A tryptophan on a beta strand, in the company of helical residues both charged and nonpolar, marks this site on a stress-response A/B barrel domain-containing protein from Actinomycetes. The binder is a helical miniprotein of 82 residues. All structures and mutation effects here are inferred from computer predictions, not measured.

Target sequence: MIRHIVLFKFKPGYGWGHPDVEAAERISVRVGAEVPELVEWQVGRNVSDRPIAYDYAVIGLVADEAALERYLVHPFHQQAIDKWRLISDWVVADLLEEPAGTAPRTATPSTASA

Starting binder: MSEEERIARALLEEVRENPTMPFEEAKRRVNAFLDAVGADREMGDEMLEALSRIGEETSDPTLKNAVNLAKGFIRLRFGDFA

In silico complex, binder last:
Amino acid sequence: MIRHIVLFKFKPGYGWGHPDVEAAERISVRVGAEVPELVEWQVGRNVSDRPIAYDYAVIGLVADEAALERYLVHPFHQQAIDKWRLISDWVVADLLEEPAGTAPRTATPSTASA
Amino acid sequence: MSEEERIARALLEEVRENPTMPFEEAKRRVNAFLDAVGADREMGDEMLEALSRIGEETSDPTLKNAVNLAKGFIRLRFGDFA
């Protein structure tokens, strides 16, 4: 499976409360229901007060690369991206994720580094 | 009519030829079309603008769907998605 992660950062002049920002958030909430390729869908605003934090995130799960491509070109996803392109810049990570029960069982996580 | 609009309309005819075409076949045909016209990122951006205008000016849902599909494959090819 592929875990699709996107972090959005507002362009200058945009923030929570701006009508174009709220429209982008409203459509992103709906993407998980409108795009059948998404097995899981999570969205949320940043809550940390850190200079390096981005403003909004979406996290999806798709079955494979073919499903990722169908999600990307889906008309509803394209409408969402059009709204986000107006108000933000973004970065993406697409991670390989094994189905439950096939993940390696590791020993206790190390606490050796900060 | 601009050259970019003429090329965009030719791509739309390619996409509309078989409306029941599987996704991977449609992707392959669009990529072959883009290769044949020598599309780079700049031409891709100009085609996206032309396709958007065509989609906005029509009330035909079949043409709107073809526009969305063509734009989707251009965006996919040039890495213009989140």

At the outset, binder helix 2 meets target Glu69, Arg70 and Val73, helix 4 reaches target Gln78 and Asp82, and the C-terminal loop lies against target Val6 and that tryptophan, Trp90. Each mutant is made from the template, meaning the best binder so far.

The mutant p.Gly72Ser + p.Arg75Tyr is predicted to destabilize the complex severely. In the template's helix 4, Arg75 hydrogen-bonds to target Gln78 and forms a salt bridge with target Asp82, while Gly72 grazes target Val73 and Gln78. The mutant cannot be placed reliably on the target. Tyrosine cannot replace the positive charge, and serine may crowd the helix, so either could be responsible.

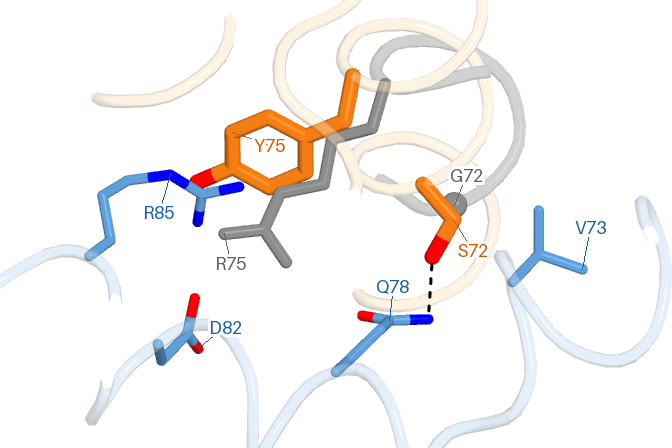
Binder p.Arg75Tyr + p.Gly72Ser near target Val73, Gln78, Asp82 and Arg85, with old side chains gray, new ones orange and target residues blue. Only one of the repeated predictions is pictured each time, with dashes for its possible hydrogen bonds; the discussion ignores those that don't recur across predictions.

The mutant p.Asn68Glu + p.Asp80Met + p.Ala82Phe is predicted to stabilize the complex and becomes the template. Binder Ala82 reaches only target Val6 and Trp90; phenylalanine adds target Phe8, His77, Ala80, Ile81 and Trp84, plus a backbone hydrogen bond to His77. Binder Glu68 trades a backbone bond to target Gln78 for packing against Pro75 and Gln78, and binder Met80 gives up aspartate's bonds to target Arg85.

Elsewhere, binder Leu69, Lys71 and Phe73 gain contacts with target Pro75, Asp82 and Val73, respectively, while binder Phe81 loses much of its packing. Filling a largely hydrophobic pocket is a plausible source of the gain, though the mutations are not tested separately.

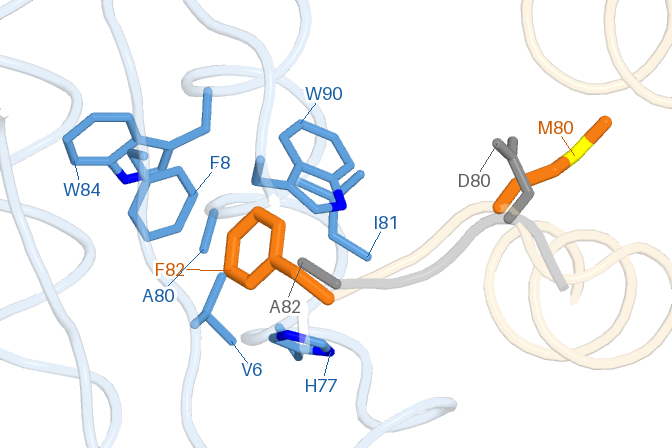
Binder p.Ala82Phe + p.Asp80Met with target Val6, Phe8, His77, Ala80, Ile81, Trp84 and Trp90.

With p.Phe23Tyr + p.Glu68Ser, the prediction is a strongly destabilized complex. On helix 2, binder Tyr23 keeps phenylalanine's packing against target Arg70 and Val73 but now hydrogen-bonds to Glu69. Binder Ser68 swaps packing against target Gln78 for a backbone bond, and binder Leu69 and Phe73 lose their contacts. New hydrogen bonds, it seems, need not repay lost packing.

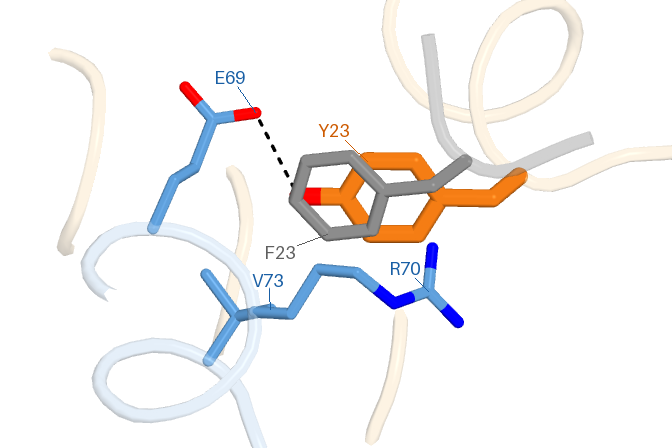
Binder p.Phe23Tyr beside target Glu69, Arg70 and Val73.

On helix 4, p.Asn65Tyr + p.Lys71Thr is predicted to destabilize the complex greatly. Binder Asn65 brushes target Pro75, whereas tyrosine finds no lasting partner. Short, neutral Thr71 forfeits lysine's salt bridge to target Asp82, and binder Leu69 leaves target Pro75. The missing charge pair probably contributes.

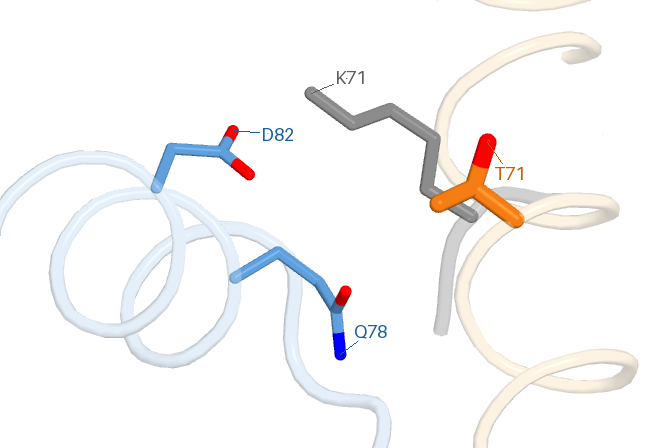
Binder p.Lys71Thr with target Gln78 and Asp82.

Combining p.Gly72Tyr + p.Phe82Leu is predicted to destabilize the complex sharply. No trustworthy arrangement emerges, so only the old contacts offer clues. Tyrosine may not fit where the binder's glycine skims target Val73 and Gln78, and leucine would give the pocket around target Trp90 less surface than phenylalanine does.

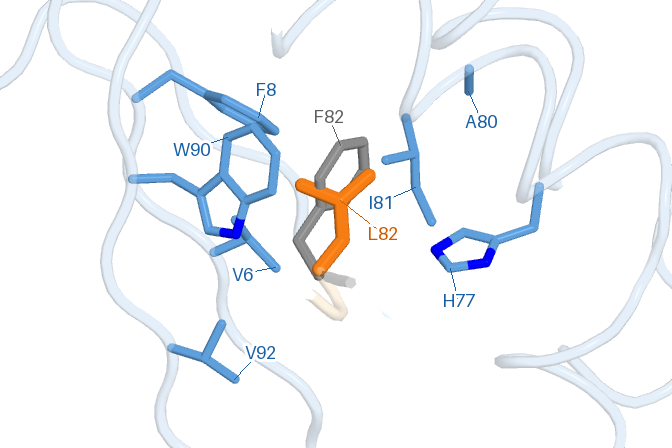
Binder p.Phe82Leu among target Val6, Phe8, His77, Ala80, Ile81, Trp90 and Val92.

For p.Phe23Glu + p.Asn65Trp, the predicted destabilization is large. Binder Trp65 rests against target Pro75 more fully than asparagine does, but binder Glu23 retains only target Arg70, losing the ring's contacts with Glu69 and Val73. A carboxylate is probably a poor cover for a valine and an acidic neighbor.

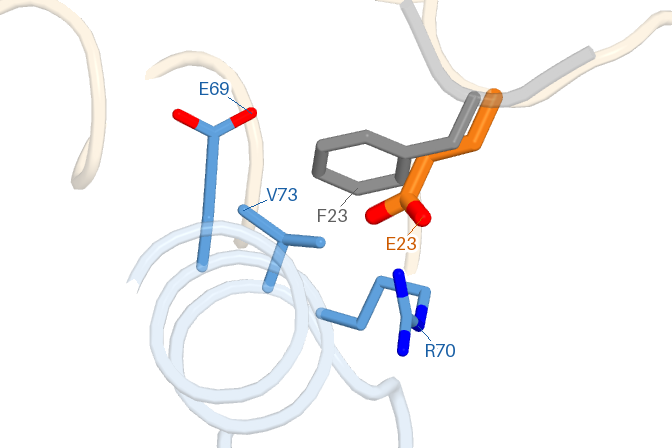
Binder p.Phe23Glu facing target Glu69, Arg70 and Val73.

The mutant p.Phe23Asn + p.Leu69Ile + p.Phe81Arg is predicted to destabilize the complex heavily. Binder Asn23 likewise keeps only target Arg70, and binder Ile69 loses leucine's hold on target Pro75. In the terminal loop, Arg81 leaves target Leu72, forms a salt bridge with Asp89 and lies against Trp90, while binder Phe82 loses its backbone bond. The new charge pair apparently cannot offset these losses.

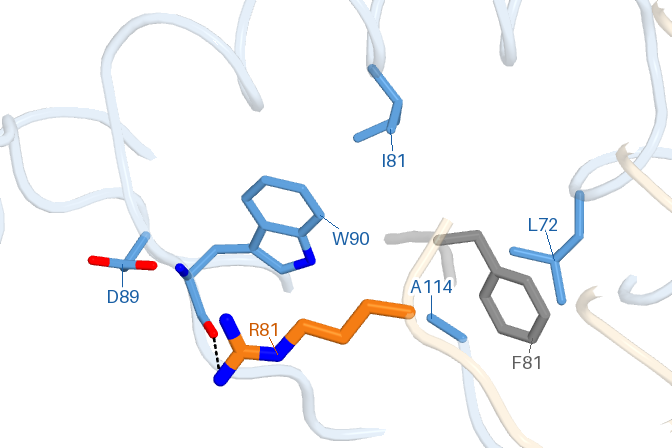
Binder p.Phe81Arg near target Leu72, Ile81, Asp89 and Trp90.

The pair p.Glu4Pro + p.Thr58Glu is predicted to stabilize the complex, and both mutations enter the template. Binder position 4 lies in helix 1 and position 58 in a loop. Neither touches the target consistently before or after, so the contacts do not explain the gain.

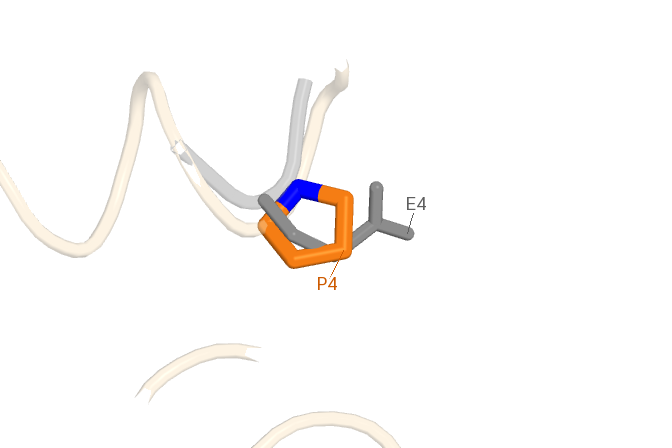
Binder p.Glu4Pro, with no target residue close enough to draw.

Introducing p.Arg75Ile + p.Phe81Leu is predicted to destabilize the complex severely. In the template, Arg75 engages target Gln78, Ile81 and Asp82, and Phe81 leans on target Leu72. The mutant has no dependable docked structure. Isoleucine's side chain offers neither a hydrogen bond nor a charge, which may be part of the reason.

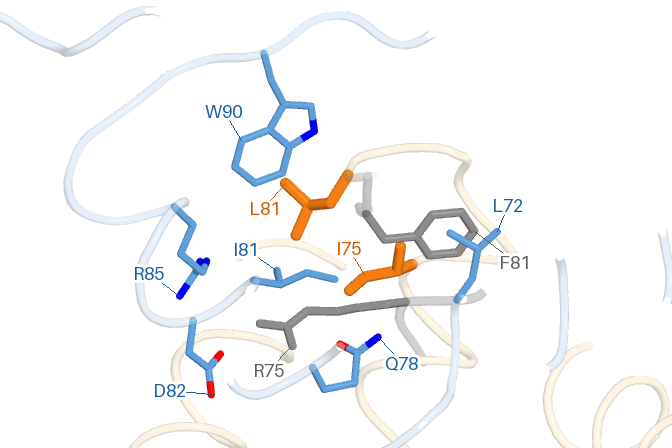
Binder p.Arg75Ile + p.Phe81Leu with target Leu72, Gln78, Ile81, Asp82, Arg85 and Trp90.

The mutant p.Glu17Ser + p.Glu57Arg + p.Thr62Ala is predicted to leave stability essentially unchanged, and the template stays. These positions, on binder helices 1, 3 and 4, make no persistent target contact in either form, which fits their tolerance of a shift in charge.

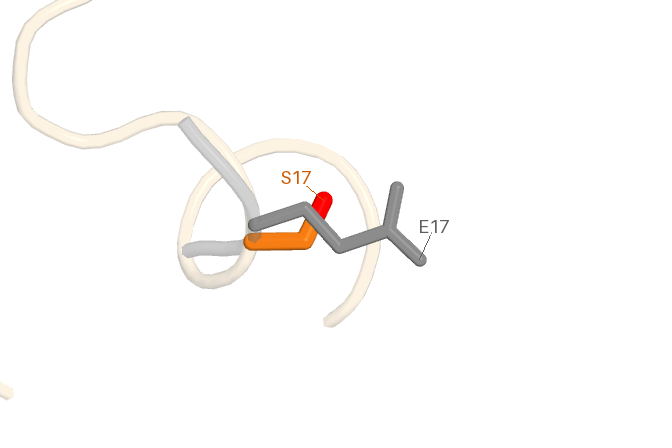
Binder p.Glu17Ser, with no target residue in drawing range.

With p.Glu14Ile + p.Phe81Asn, the complex is predicted to be stabilized, and this mutant becomes the template. Binder position 14, in helix 1, remains off the interface. Binder Asn81 keeps the contact with target Leu72 and makes a backbone hydrogen bond to Trp90, as phenylalanine does in an earlier template. Binder Leu76 gains target Leu72, and the backbone bond of binder Phe82 moves from target His77 to His4. The smaller residue may let the loop settle better, although its effect is not isolated.

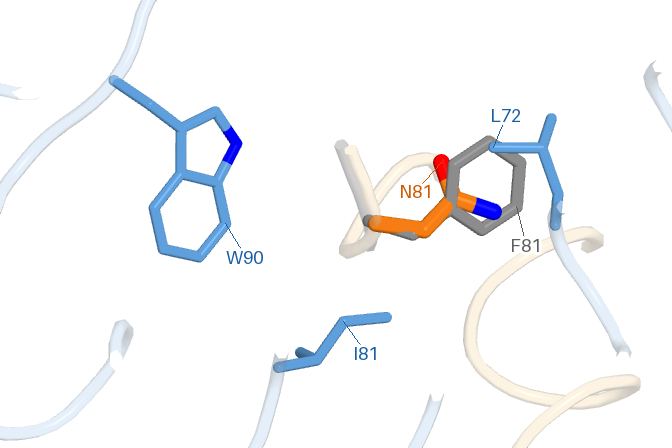
Binder p.Phe81Asn beside target Leu72, Ile81 and Trp90.

Back on helix 4, p.Phe73Trp + p.Arg75Val is predicted to destabilize the complex strongly. Binder Trp73 covers target Val73 as phenylalanine does, but binder Val75 only skims the surface, without arginine's bonds to target Gln78 and Asp82. That loss is the likelier cause, and a new salt bridge from binder Asp45 to target Arg85 does not rescue it.

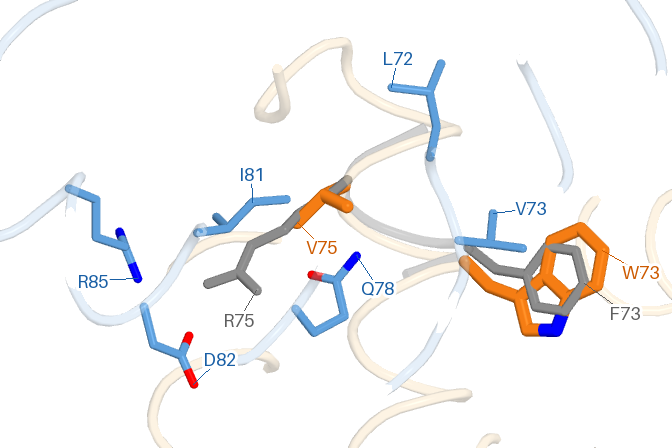
Binder p.Arg75Val + p.Phe73Trp near target Leu72, Val73, Gln78, Ile81, Asp82 and Arg85.

The combination p.Glu24Lys + p.Glu68Met + p.Leu69Ser is predicted to destabilize the complex. It removes the binder's acids near target Glu69 and Asp82, and binder Met68 adds target Gln79 to its contacts. However, binder Lys24 finds no partner, and binder Ser69 only brushes target Pro75. Losing leucine's nonpolar packing may outweigh any relief of repulsion.

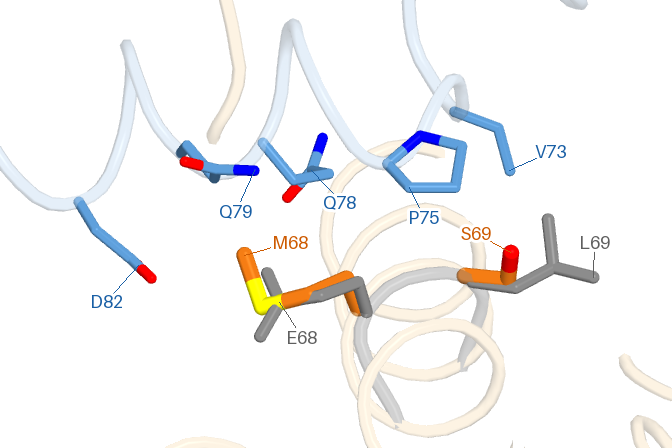
Binder p.Glu68Met + p.Leu69Ser with target Val73, Pro75, Gln78, Gln79 and Asp82.

For p.Glu68Asn + p.Phe82Gln, the prediction is a destabilized complex. Binder Asn68 holds target Pro75 but releases Gln78. In the pocket, binder Gln82 retains only target Phe8, Ile81 and Trp90, and binder Asn81 shifts from target Trp90 toward Gln78 and Ile81. A flexible amide probably suits this hydrophobic hollow less well than a ring.

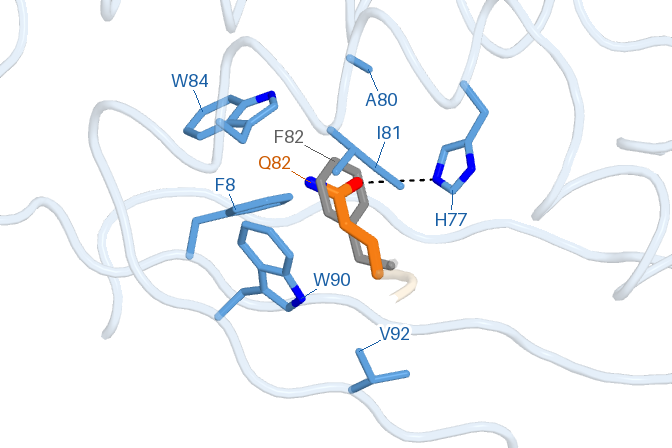
Binder p.Phe82Gln among target Phe8, His77, Ala80, Ile81, Trp84, Trp90 and Val92.

The mutant p.Glu68Ile + p.Phe73Leu is predicted to destabilize the complex. Binder Ile68 keeps target Pro75 and exchanges packing against Gln78 for a backbone bond, while binder Leu73 scarcely reaches target Val73. Binder Asn65 and Leu69 also lose target Pro75, and binder Lys71 loses its salt bridge, suggesting that helix 4 sits differently.

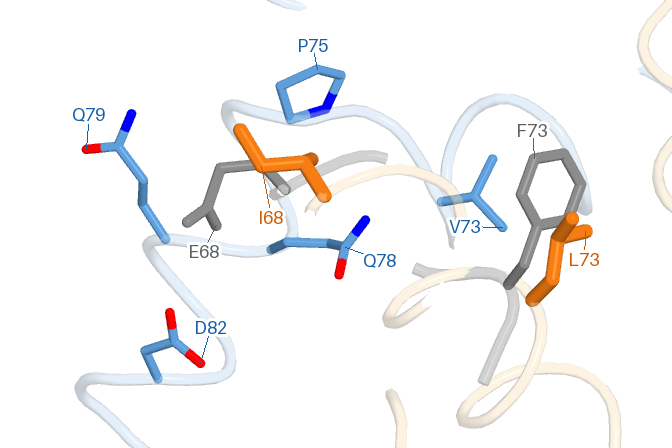
Binder p.Glu68Ile + p.Phe73Leu beside target Val73, Pro75, Gln78, Gln79 and Asp82.

Together, p.Lys27Tyr + p.Glu68Asn + p.Asn81Leu are predicted to destabilize the complex greatly. On helix 2, binder Tyr27 cannot keep lysine's salt bridge to target Glu69. Binder Asn68 packs much as glutamate does, and binder Leu81 gains target Ile81 but drops the backbone bond to Trp90. Lost polar links at both ends of the interface may share the blame.

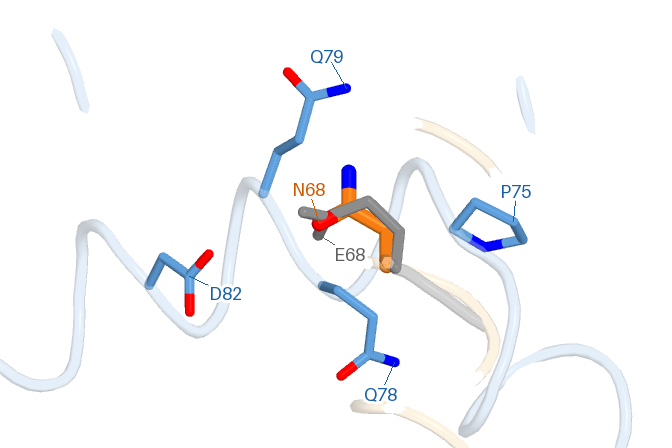
Binder p.Glu68Asn near target Pro75, Gln78, Gln79 and Asp82.

The mutant p.Leu69Ile + p.Gly72Tyr + p.Arg75Leu is predicted to destabilize the complex severely. Its placement is too uncertain to yield contacts. Plausibly, it disturbs packing against target Pro75, forces a ring into glycine's narrow space and loses arginine's bonds to target Gln78 and Asp82.

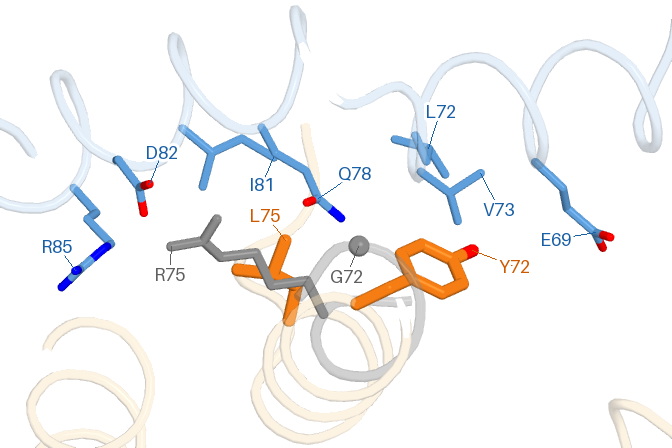
Binder p.Arg75Leu + p.Gly72Tyr with target Glu69, Leu72, Val73, Gln78, Ile81, Asp82 and Arg85.

The best design overall carries p.Glu4Pro + p.Glu14Ile + p.Thr58Glu + p.Asn68Glu + p.Asp80Met + p.Phe81Asn + p.Ala82Phe. It is predicted to form a far more stable complex than the starting binder, with a confidently modelled interface.

Its sequence: MSEPERIARALLEIVRENPTMPFEEAKRRVNAFLDAVGADREMGDEMLEALSRIGEEESDPTLKNAVELAKGFIRLRFGMNF

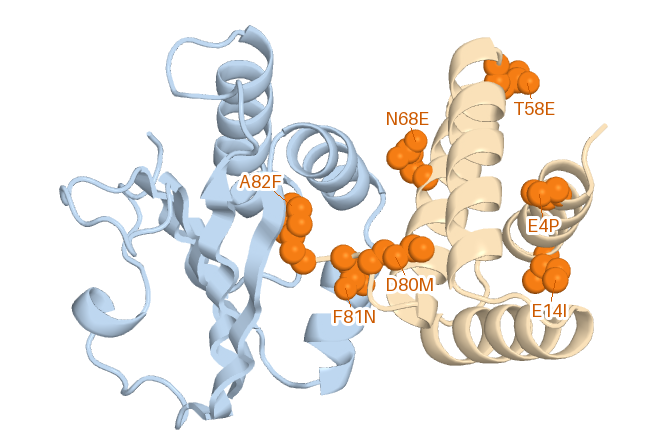
The whole final complex, with the target pale blue, the binder pale orange and side chains that differ from the start as orange spheres.

Against this target, the predictions favor an aromatic ring at binder position 82, filling the pocket around target Phe8, Trp84 and Trp90, with binder Asn81 alongside. On binder helix 4, they favor the positive charges of Lys71 and Arg75 opposite target Asp82, and nonpolar Leu69, Phe73 and Leu76 over target Pro75, Val73 and Leu72. They also favor keeping binder Gly72 small and retaining binder Glu68 despite its acidic neighbor. On binder helix 2, they favor Phe23 against target Val73 and Lys27 paired with target Glu69.

Because every mutant combines mutations, these preferences remain inferences. The changes the predictions disfavor are added bulk at binder position 72, polar side chains at 23 or 82, and loss of positive charge at 27, 71 or 75.